Scientist: The target is OBody AM3L15, from Pyrobaculum aerophilum: VSPKKTHWTAEITPNLHGSEVVVAGWVAHLGDYGRVKIVKVSDREGGAAVPVYLERGKTPDHLFKVFAELSREDVVVIKGIVEAGWPVALDTGVEIFPSEIWILNKAKPLPID

The starting antibody Fv, with its heavy chain (HC) and light chain (LC) each numbered sequentially, is: VH: EVQLVESGGGLVQPGGSLRLSCAASGFTSLRYAIHWVRQAPGKGLEWVGWILEFEGKTDYADSVKGRFTISADTSKNTAYLQMNSLRAEDTAVYYCARGEGLRFYWGQGTLVTVSS VL: DIQMTQSPSSLSASVGDRVTITCRASQDINIRLAWYQQKPGKAPKLLIYSATRLESGVPSRFSGSGSGTDFTLTISSLQPEDFATYYCQQYYSTPLTFGQGTKVEIK

Computed backbone of the complex, before any changes:
Amino acid sequence: VSPKKTHWTAEITPNLHGSEVVVAGWVAHLGDYGRVKIVKVSDREGGAAVPVYLERGKTPDHLFKVFAELSREDVVVIKGIVEAGWPVALDTGVEIFPSEIWILNKAKPLPID
Amino acid sequence: EVQLVESGGGLVQPGGSLRLSCAASGFTSLRYAIHWVRQAPGKGLEWVGWILEFEGKTDYADSVKGRFTISADTSKNTAYLQMNSLRAEDTAVYYCARGEGLRFYWGQGTLVTVSS
Amino acid sequence: DIQMTQSPSSLSASVGDRVTITCRASQDINIRLAWYQQKPGKAPKLLIYSATRLESGVPSRFSGSGSGTDFTLTISSLQPEDFATYYCQQYYSTPLTFGQGTKVEIK
Repeated sequence: VSPKKTHWTAEITPNLHGSEVVVAGWVAHLGDYGRVKIVKVSDREGGAAVPVYLERGKTPDHLFKVFAELSREDVVVIKGIVEAGWPVALDTGVEIFPSEIWILNKAKPLPID
Repeated sequence: EVQLVESGGGLVQPGGSLRLSCAASGFTSLRYAIHWVRQAPGKGLEWVGWILEFEGKTDYADSVKGRFTISADTSKNTAYLQMNSLRAEDTAVYYCARGEGLRFYWGQGTLVTVSS
Repeated sequence: DIQMTQSPSSLSASVGDRVTITCRASQDINIRLAWYQQKPGKAPKLLIYSATRLESGVPSRFSGSGSGTDFTLTISSLQPEDFATYYCQQYYSTPLTFGQGTKVEIK
């Protein structure tokens, strides 16, 4: 059973650094850079997506298998720790390091032109 | 123990080139950018540029754009600053700096002197 | 580019004084502002990040305030080891920019 949501994505702010949170929404973006993988989660149209970072050697290994099954628009629940230190890409200033990723609903594959 | 060590500074003539190294140790994450910051003698701090290694992204201050190149070698945990077409105003102590968690770490600096 | 303007450029103060340094950004940078202390011959030391948050190991007499464009570093009771140059720095967007510095000297 997936954990209950604790925060909307807009509530993930620097004051939560070090706190465990659960967010729920859809996959707005996936990035795969080898040892670092990124999932951005959104729970509102037009709102900022929260970046979730998977890193080899820090993130539980089984979550990389879950990442491999993700597609844009999948519905997910993610539990993790908020980190609000120096930003990786100078965009949101906060990120989540996950301990659990649940896929609640698979989106249909997007048409290819 | 977290540590950043710059090396490669020295005396070089105007128009010359020099490569600085920033050796990193004790860091547990690959996702933080490595920055270069310089300080001319008796002057304030000036950001030179950064590299975000895992994405291959770099950016530079206008004052060095086109002349300086930042790169990294993950196998050696080392970032580099290649400085070409050096000018007298590039004379400075060059620092590398990097975040990890809430901390932002600086090296000891390496002096570059551009003089005839 | 985001310009950072510090005030004053220098000040003289005695041990025990309350010291206030201001920093103004040329555009809204939210809370992405850091304060550094630098002593002669040493690398800068981070004091404050996210405008108000104290870096680990920094004495509580240091505090930061502000958001948007106007920021303040306060030393509530100046100590002998606090005579140094202080810099603000925005990390909202590249190029990252520093204020010109404020030298705090013994009166």

How does it sit?

Colleague: HC loops H1 and H2 lie against target strands carrying Val36, Ile38, Tyr53 and Phe97, alongside Glu55 and Glu83. HC Phe104 and several LC residues surround target Trp86, while the LC also reaches target Pro14 and Asn15. All the complexes are modelled, so every outcome is a prediction, not a measurement.

Scientist: What about HC Leu30Phe + HC Gly101Asn? Leu30 rests against target Arg35 and hydrogen-bonds through its backbone to target Glu55. Gly101 grazes target Glu83, Gly85 and Trp86.

Colleague: Predicted binding is essentially unchanged, so the start remains the incumbent. Phe30 keeps leucine's contacts, Asn101 brushes target Lys58, and LC Ala34 and Leu46 leave target Trp86.

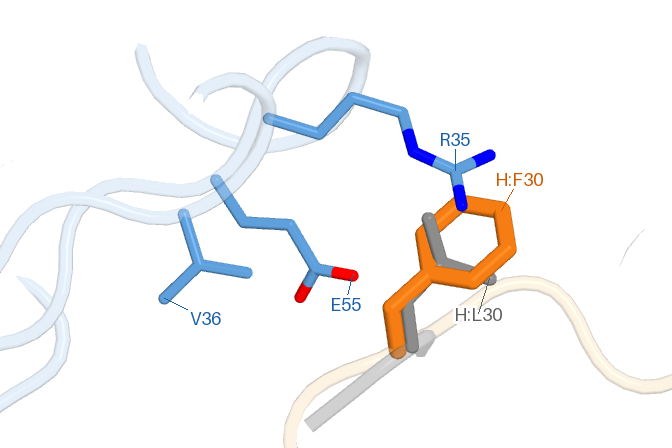
HC Leu30Phe near target Arg35, Val36 and Glu55, with the old side chain gray, the new orange and the target blue. These views use one predicted model apiece and draw its polar contacts as dashes; some don't hold up in repeat predictions, and the text doesn't count them.

Scientist: And HC Arg31His + HC Glu55Asp + HC Arg103Ser? Arg31 lies on target Tyr53 and Phe97 and salt-bridges to target Glu83 and Glu95. HC Glu55 hydrogen-bonds to target Tyr33; Arg103 has no lasting contact.

Colleague: Computed binding goes down, and the design cannot be placed reliably. The shorter side chains may miss their partners, but the edits can't be separated.

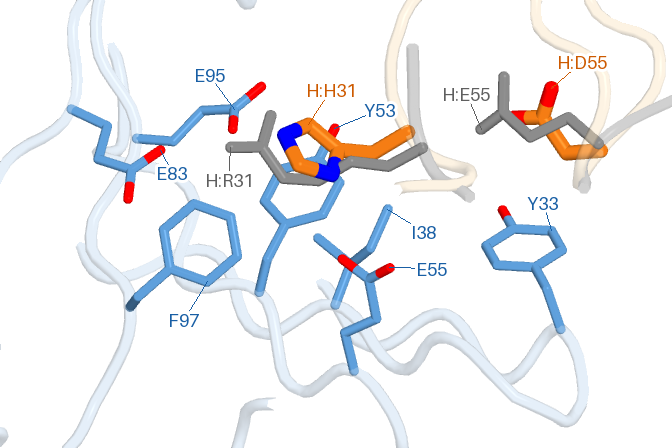
HC Arg31His + HC Glu55Asp with target Tyr33, Tyr53, Glu83 and Phe97.

Scientist: Take HC Ser29Asp + HC Arg31Phe + HC Leu102Ser. Ser29 hydrogen-bonds to target Glu55, Arg31 bridges the target glutamates, and Leu102 touches target His17.

Colleague: A large predicted loss, with no trustworthy pose. One possible cause is repulsion between Asp29 and target Glu55.

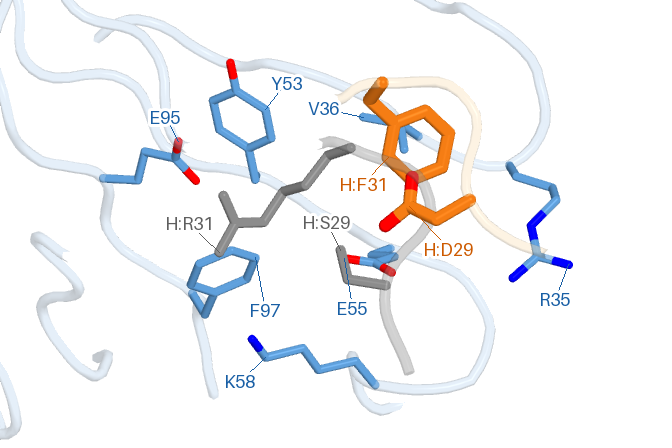
HC Arg31Phe + HC Ser29Asp with target Tyr53, Glu55, Glu95 and Phe97.

Scientist: What of HC Arg103Phe alone? That arginine holds nothing on the target steadily.

Colleague: It is predicted to be strongly deleterious, and the placement becomes uncertain. Contacts don't explain this; perhaps the arginine supports the shape of H3.

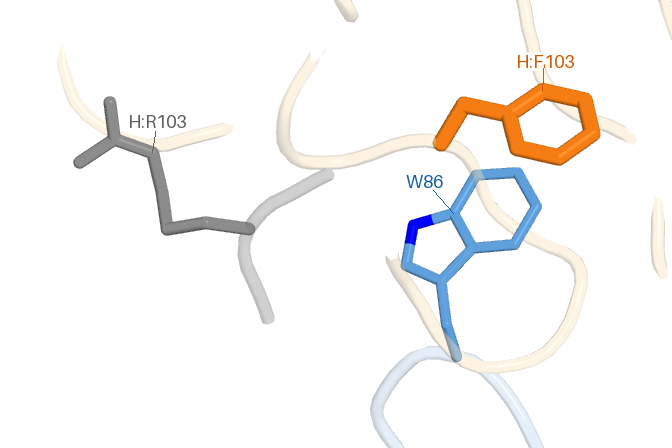
HC Arg103Phe laid onto the incumbent's pose, near target Trp86.

Scientist: How about HC Leu30Asp + LC Arg32Leu? Leu30 leans on target Arg35, and Arg32 on target Gly93.

Colleague: Predicted binding is improved, making this the incumbent. Asp30 salt-bridges to target Arg35 and keeps the backbone bond, despite lying near target Glu55's negative charge. Leu32 adds target Pro14, as does LC Asn30, while some LC packing on target Trp86 disappears. Either the charge pair or the nonpolar contact with proline could be responsible.

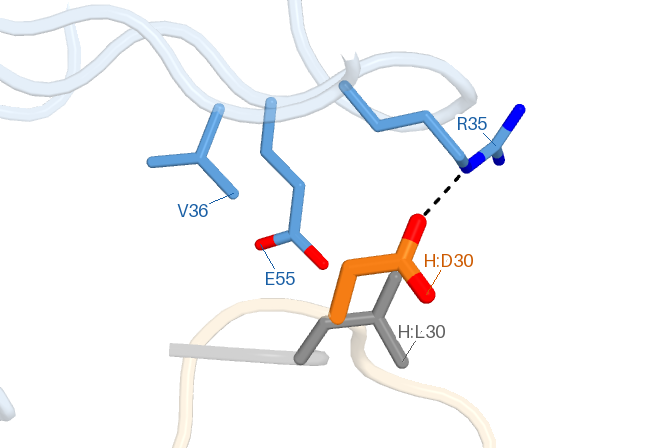
HC Leu30Asp with target Arg35, Val36 and Glu55.

Scientist: Consider HC Glu55Met + HC Leu102Ser + LC Leu32Phe. The old residues meet target Tyr33, His17, and Pro14 with Gly93, respectively.

Colleague: Computed binding goes down sharply, leaving no dependable pose. Methionine can't reproduce the carboxylate's hydrogen bond and phenylalanine may be too bulky, but neither is tested alone.

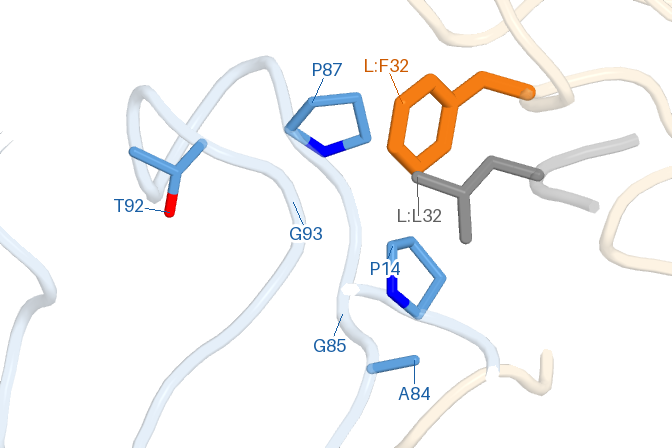
LC Leu32Phe with target Pro14, Pro87 and Gly93.

Scientist: And HC Leu52Ile, where leucine presses on target Val88?

Colleague: A predicted gain, and the new incumbent. Ile52 only skims target Val88, so its direct contact is no explanation. Branching nearer the backbone may help settle H2.

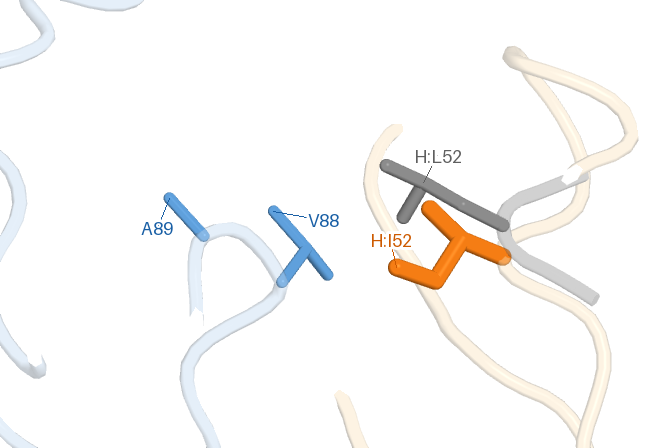
HC Leu52Ile beside target Val88 and Ala89.

Scientist: What about HC Ile52Trp + HC Phe54Asp? Ile52 has that light touch, and Phe54 sits among target Tyr33, Val36, Ile38, Tyr53 and Val88.

Colleague: Predicted binding is greatly reduced, with no credible placement. Burying a carboxylate in that hydrophobic patch is probably costly, and tryptophan may crowd the site.

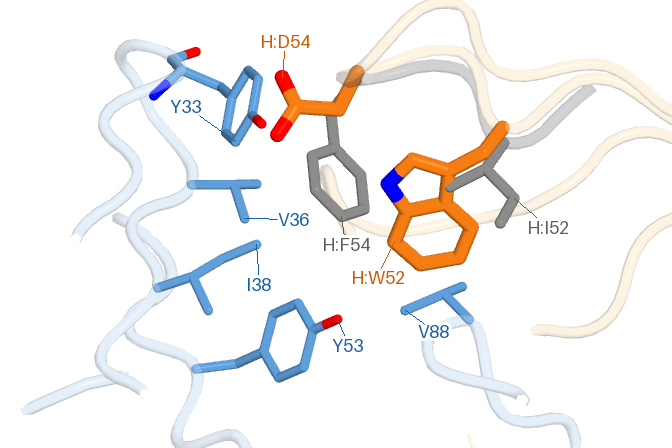
HC Phe54Asp + HC Ile52Trp laid onto the incumbent's pose, with target Tyr33, Val36, Ile38, Tyr53 and Val88.

Scientist: Take HC Tyr32Met + HC Trp50Met + LC Arg53Tyr. In the incumbent, Tyr32 grazes target Val88, Trp50 lies against target Leu90, and Arg53 against target His17.

Colleague: The combination is predicted to be strongly deleterious. Met50 still reaches target Leu90, but Met32 has no stable partner and LC Tyr53 hardly meets target His17. HC Gly101 also loses a backbone bond to target Trp86. Flexible methionines may support the loops less well than rings.

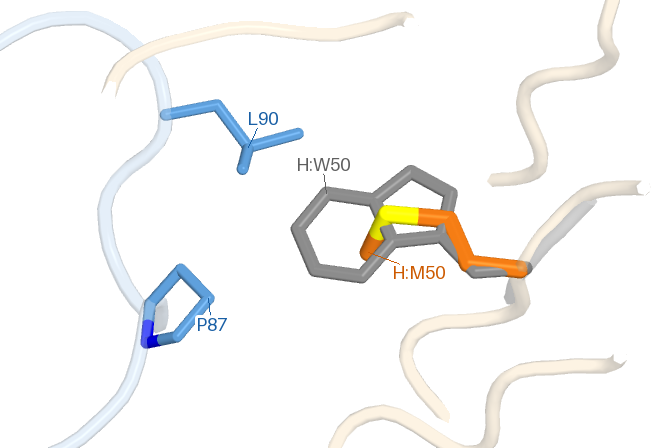
HC Trp50Met with target Pro87 and Leu90.

Scientist: And HC Ser29Tyr + HC Gly101Ser? Ser29 hydrogen-bonds to target Glu55, and Gly101 makes that backbone bond to target Trp86.

Colleague: A predicted loss. Tyr29 lies along target Glu55 and Lys58, while Ser101 merely brushes target Glu83, Gly85 and Trp86. Both hydrogen bonds go, as does HC Asp30's packing on target Arg35. A new contact between LC Thr94 and target Leu90 apparently doesn't compensate.

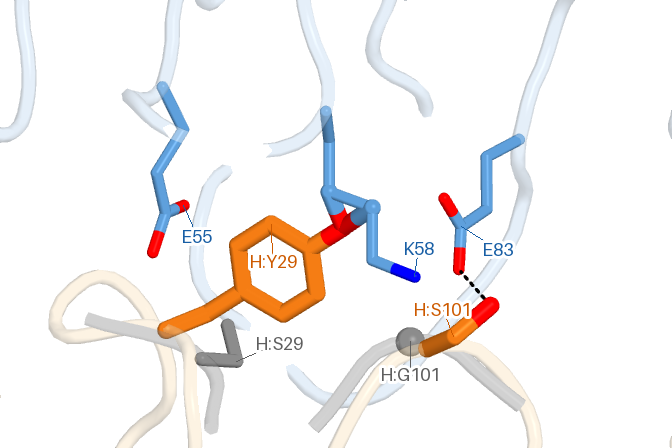
HC Ser29Tyr + HC Gly101Ser with target Glu55, Lys58 and Glu83.

Scientist: What does HC Gly101Leu do by itself, at that same bond to target Trp86?

Colleague: Computed binding goes down. The bond survives, but HC Leu102 leaves target His17. Leucine's bulk may distort H3.

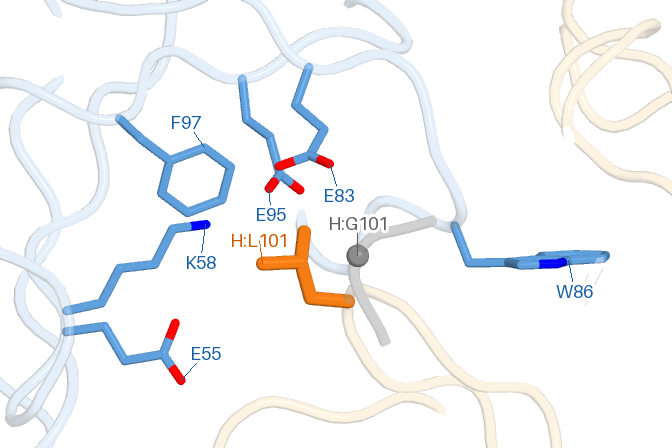
HC Gly101Leu with target Glu83, Trp86, Glu95 and Phe97.

Scientist: How about HC Ser29Asp + HC Phe54Tyr + LC Leu32Ile? These currently hold target Glu55, the hydrophobic patch around target Val36, and target Pro14.

Colleague: A large predicted loss, without a reliable pose. Asp29 again puts acid near acid, and the tyrosine hydroxyl may not fit the patch. The blame can't be assigned.

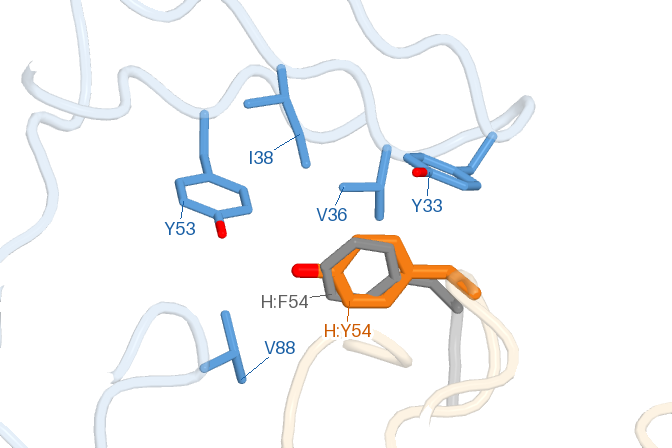
HC Phe54Tyr laid onto the incumbent's pose, with target Tyr33, Val36, Ile38, Tyr53 and Val88.

Scientist: Consider HC Asp30Leu + HC Arg31Ile + HC Leu102Ser. Asp30 pairs with target Arg35. Arg31 touches target Val36 and Tyr53 and salt-bridges to target Glu55, Glu83 and Glu95. Leu102 meets target His17.

Colleague: This is predicted to be beneficial and becomes the incumbent. The restored Leu30 spreads over target Arg35, Val36, Glu55 and Arg56, keeping its backbone bond. Ile31 nestles against target Val36, Tyr53, Glu55, Val88 and Phe97, and Ser102 grazes target Trp86. HC Ser29 switches to target Lys58, LC Arg53 bonds to target His17's backbone, and HC Gly101 loses its bond. Compact nonpolar packing seems to outweigh the salt bridges, which are costly to strip of water. Ser102 also appears in losing designs, so its effect remains unclear.

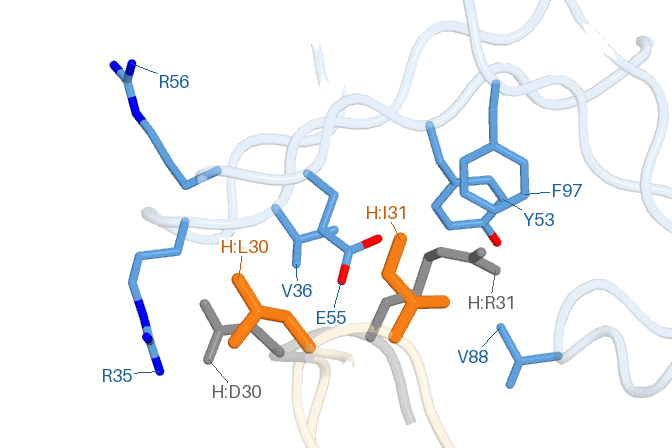
HC Arg31Ile + HC Asp30Leu with target Arg35, Val36, Tyr53, Glu55 and Phe97.

Scientist: And LC Ala34Leu, where alanine touches target Trp86?

Colleague: It is predicted to be neutral, so the incumbent stays. Leucine touches the same ring, and HC Ser29 loses its bond to target Lys58. Extra bulk seems tolerated but unrewarded.

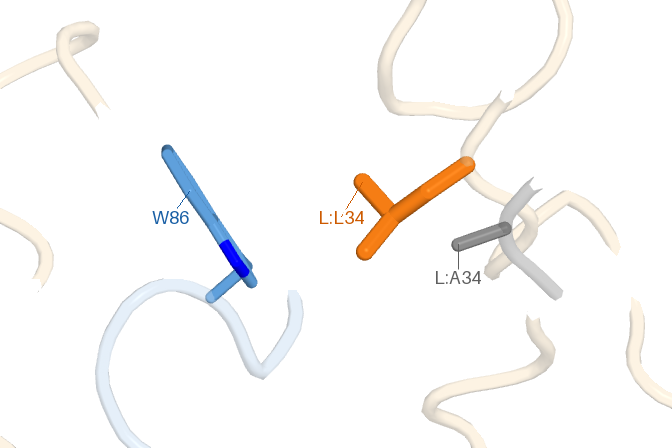
LC Ala34Leu beside target Trp86.

Scientist: What about HC Ser29Arg + HC Gly99Gln + LC Tyr92Leu? Ser29 bonds to target Lys58, Gly99 has no regular partner, and Tyr92 skims target Leu90.

Colleague: Predicted binding is improved, and the edits are kept. Arg29 salt-bridges to target Glu55, although positive target Lys58 is close. Gln99 brushes target Gly85 and Trp86; Leu92 makes no lasting contact. The pose shifts: HC Ser102 hydrogen-bonds to target Ala84's backbone, while HC Phe104, LC Ala34 and LC Tyr91 release target Trp86. The new charge pair and the repositioning may both contribute.

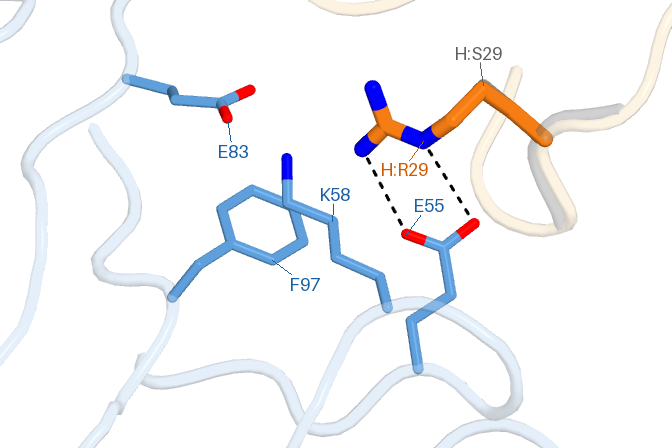
HC Ser29Arg with target Glu55, Lys58, Glu83 and Phe97.

Scientist: Which design is best overall?

Colleague: That one, with a confidently modelled interface and a large predicted gain over the start. It carries HC Ser29Arg + Arg31Ile + Leu52Ile + Gly99Gln + Leu102Ser and LC Arg32Leu + Tyr92Leu: VH: EVQLVESGGGLVQPGGSLRLSCAASGFTRLIYAIHWVRQAPGKGLEWVGWIIEFEGKTDYADSVKGRFTISADTSKNTAYLQMNSLRAEDTAVYYCARQEGSRFYWGQGTLVTVSS VL: DIQMTQSPSSLSASVGDRVTITCRASQDINILLAWYQQKPGKAPKLLIYSATRLESGVPSRFSGSGSGTDFTLTISSLQPEDFATYYCQQYLSTPLTFGQGTKVEIK

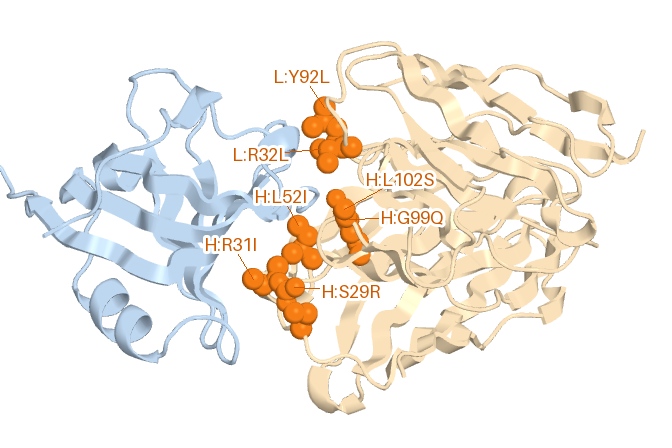
The final complex, with the target pale blue, the binder pale orange and side chains changed from the start as orange spheres.

Scientist: So what does this target want?

Colleague: The predictions favor nonpolar cover for the target's strands around Val36 and Tyr53, from HC Leu30, Ile31 and Phe54. HC Trp50 covers target Leu90, HC Ile52 now meets target Trp86, and LC Leu32 joins its neighbors on target Pro14. Polar partners complete the site: HC Arg29 for target Glu55, HC Glu55 for target Tyr33, and HC Ser102 for target Ala84's backbone.

They disfavor leucine at HC 101 and phenylalanine at HC 103. Designs with an acid at HC 29, a polar group at HC 54 or a replacement for HC Glu55 also fare poorly, though those edits never come alone. Only HC Ile52 earns a predicted gain by itself, so the other retained edits are supported as combinations.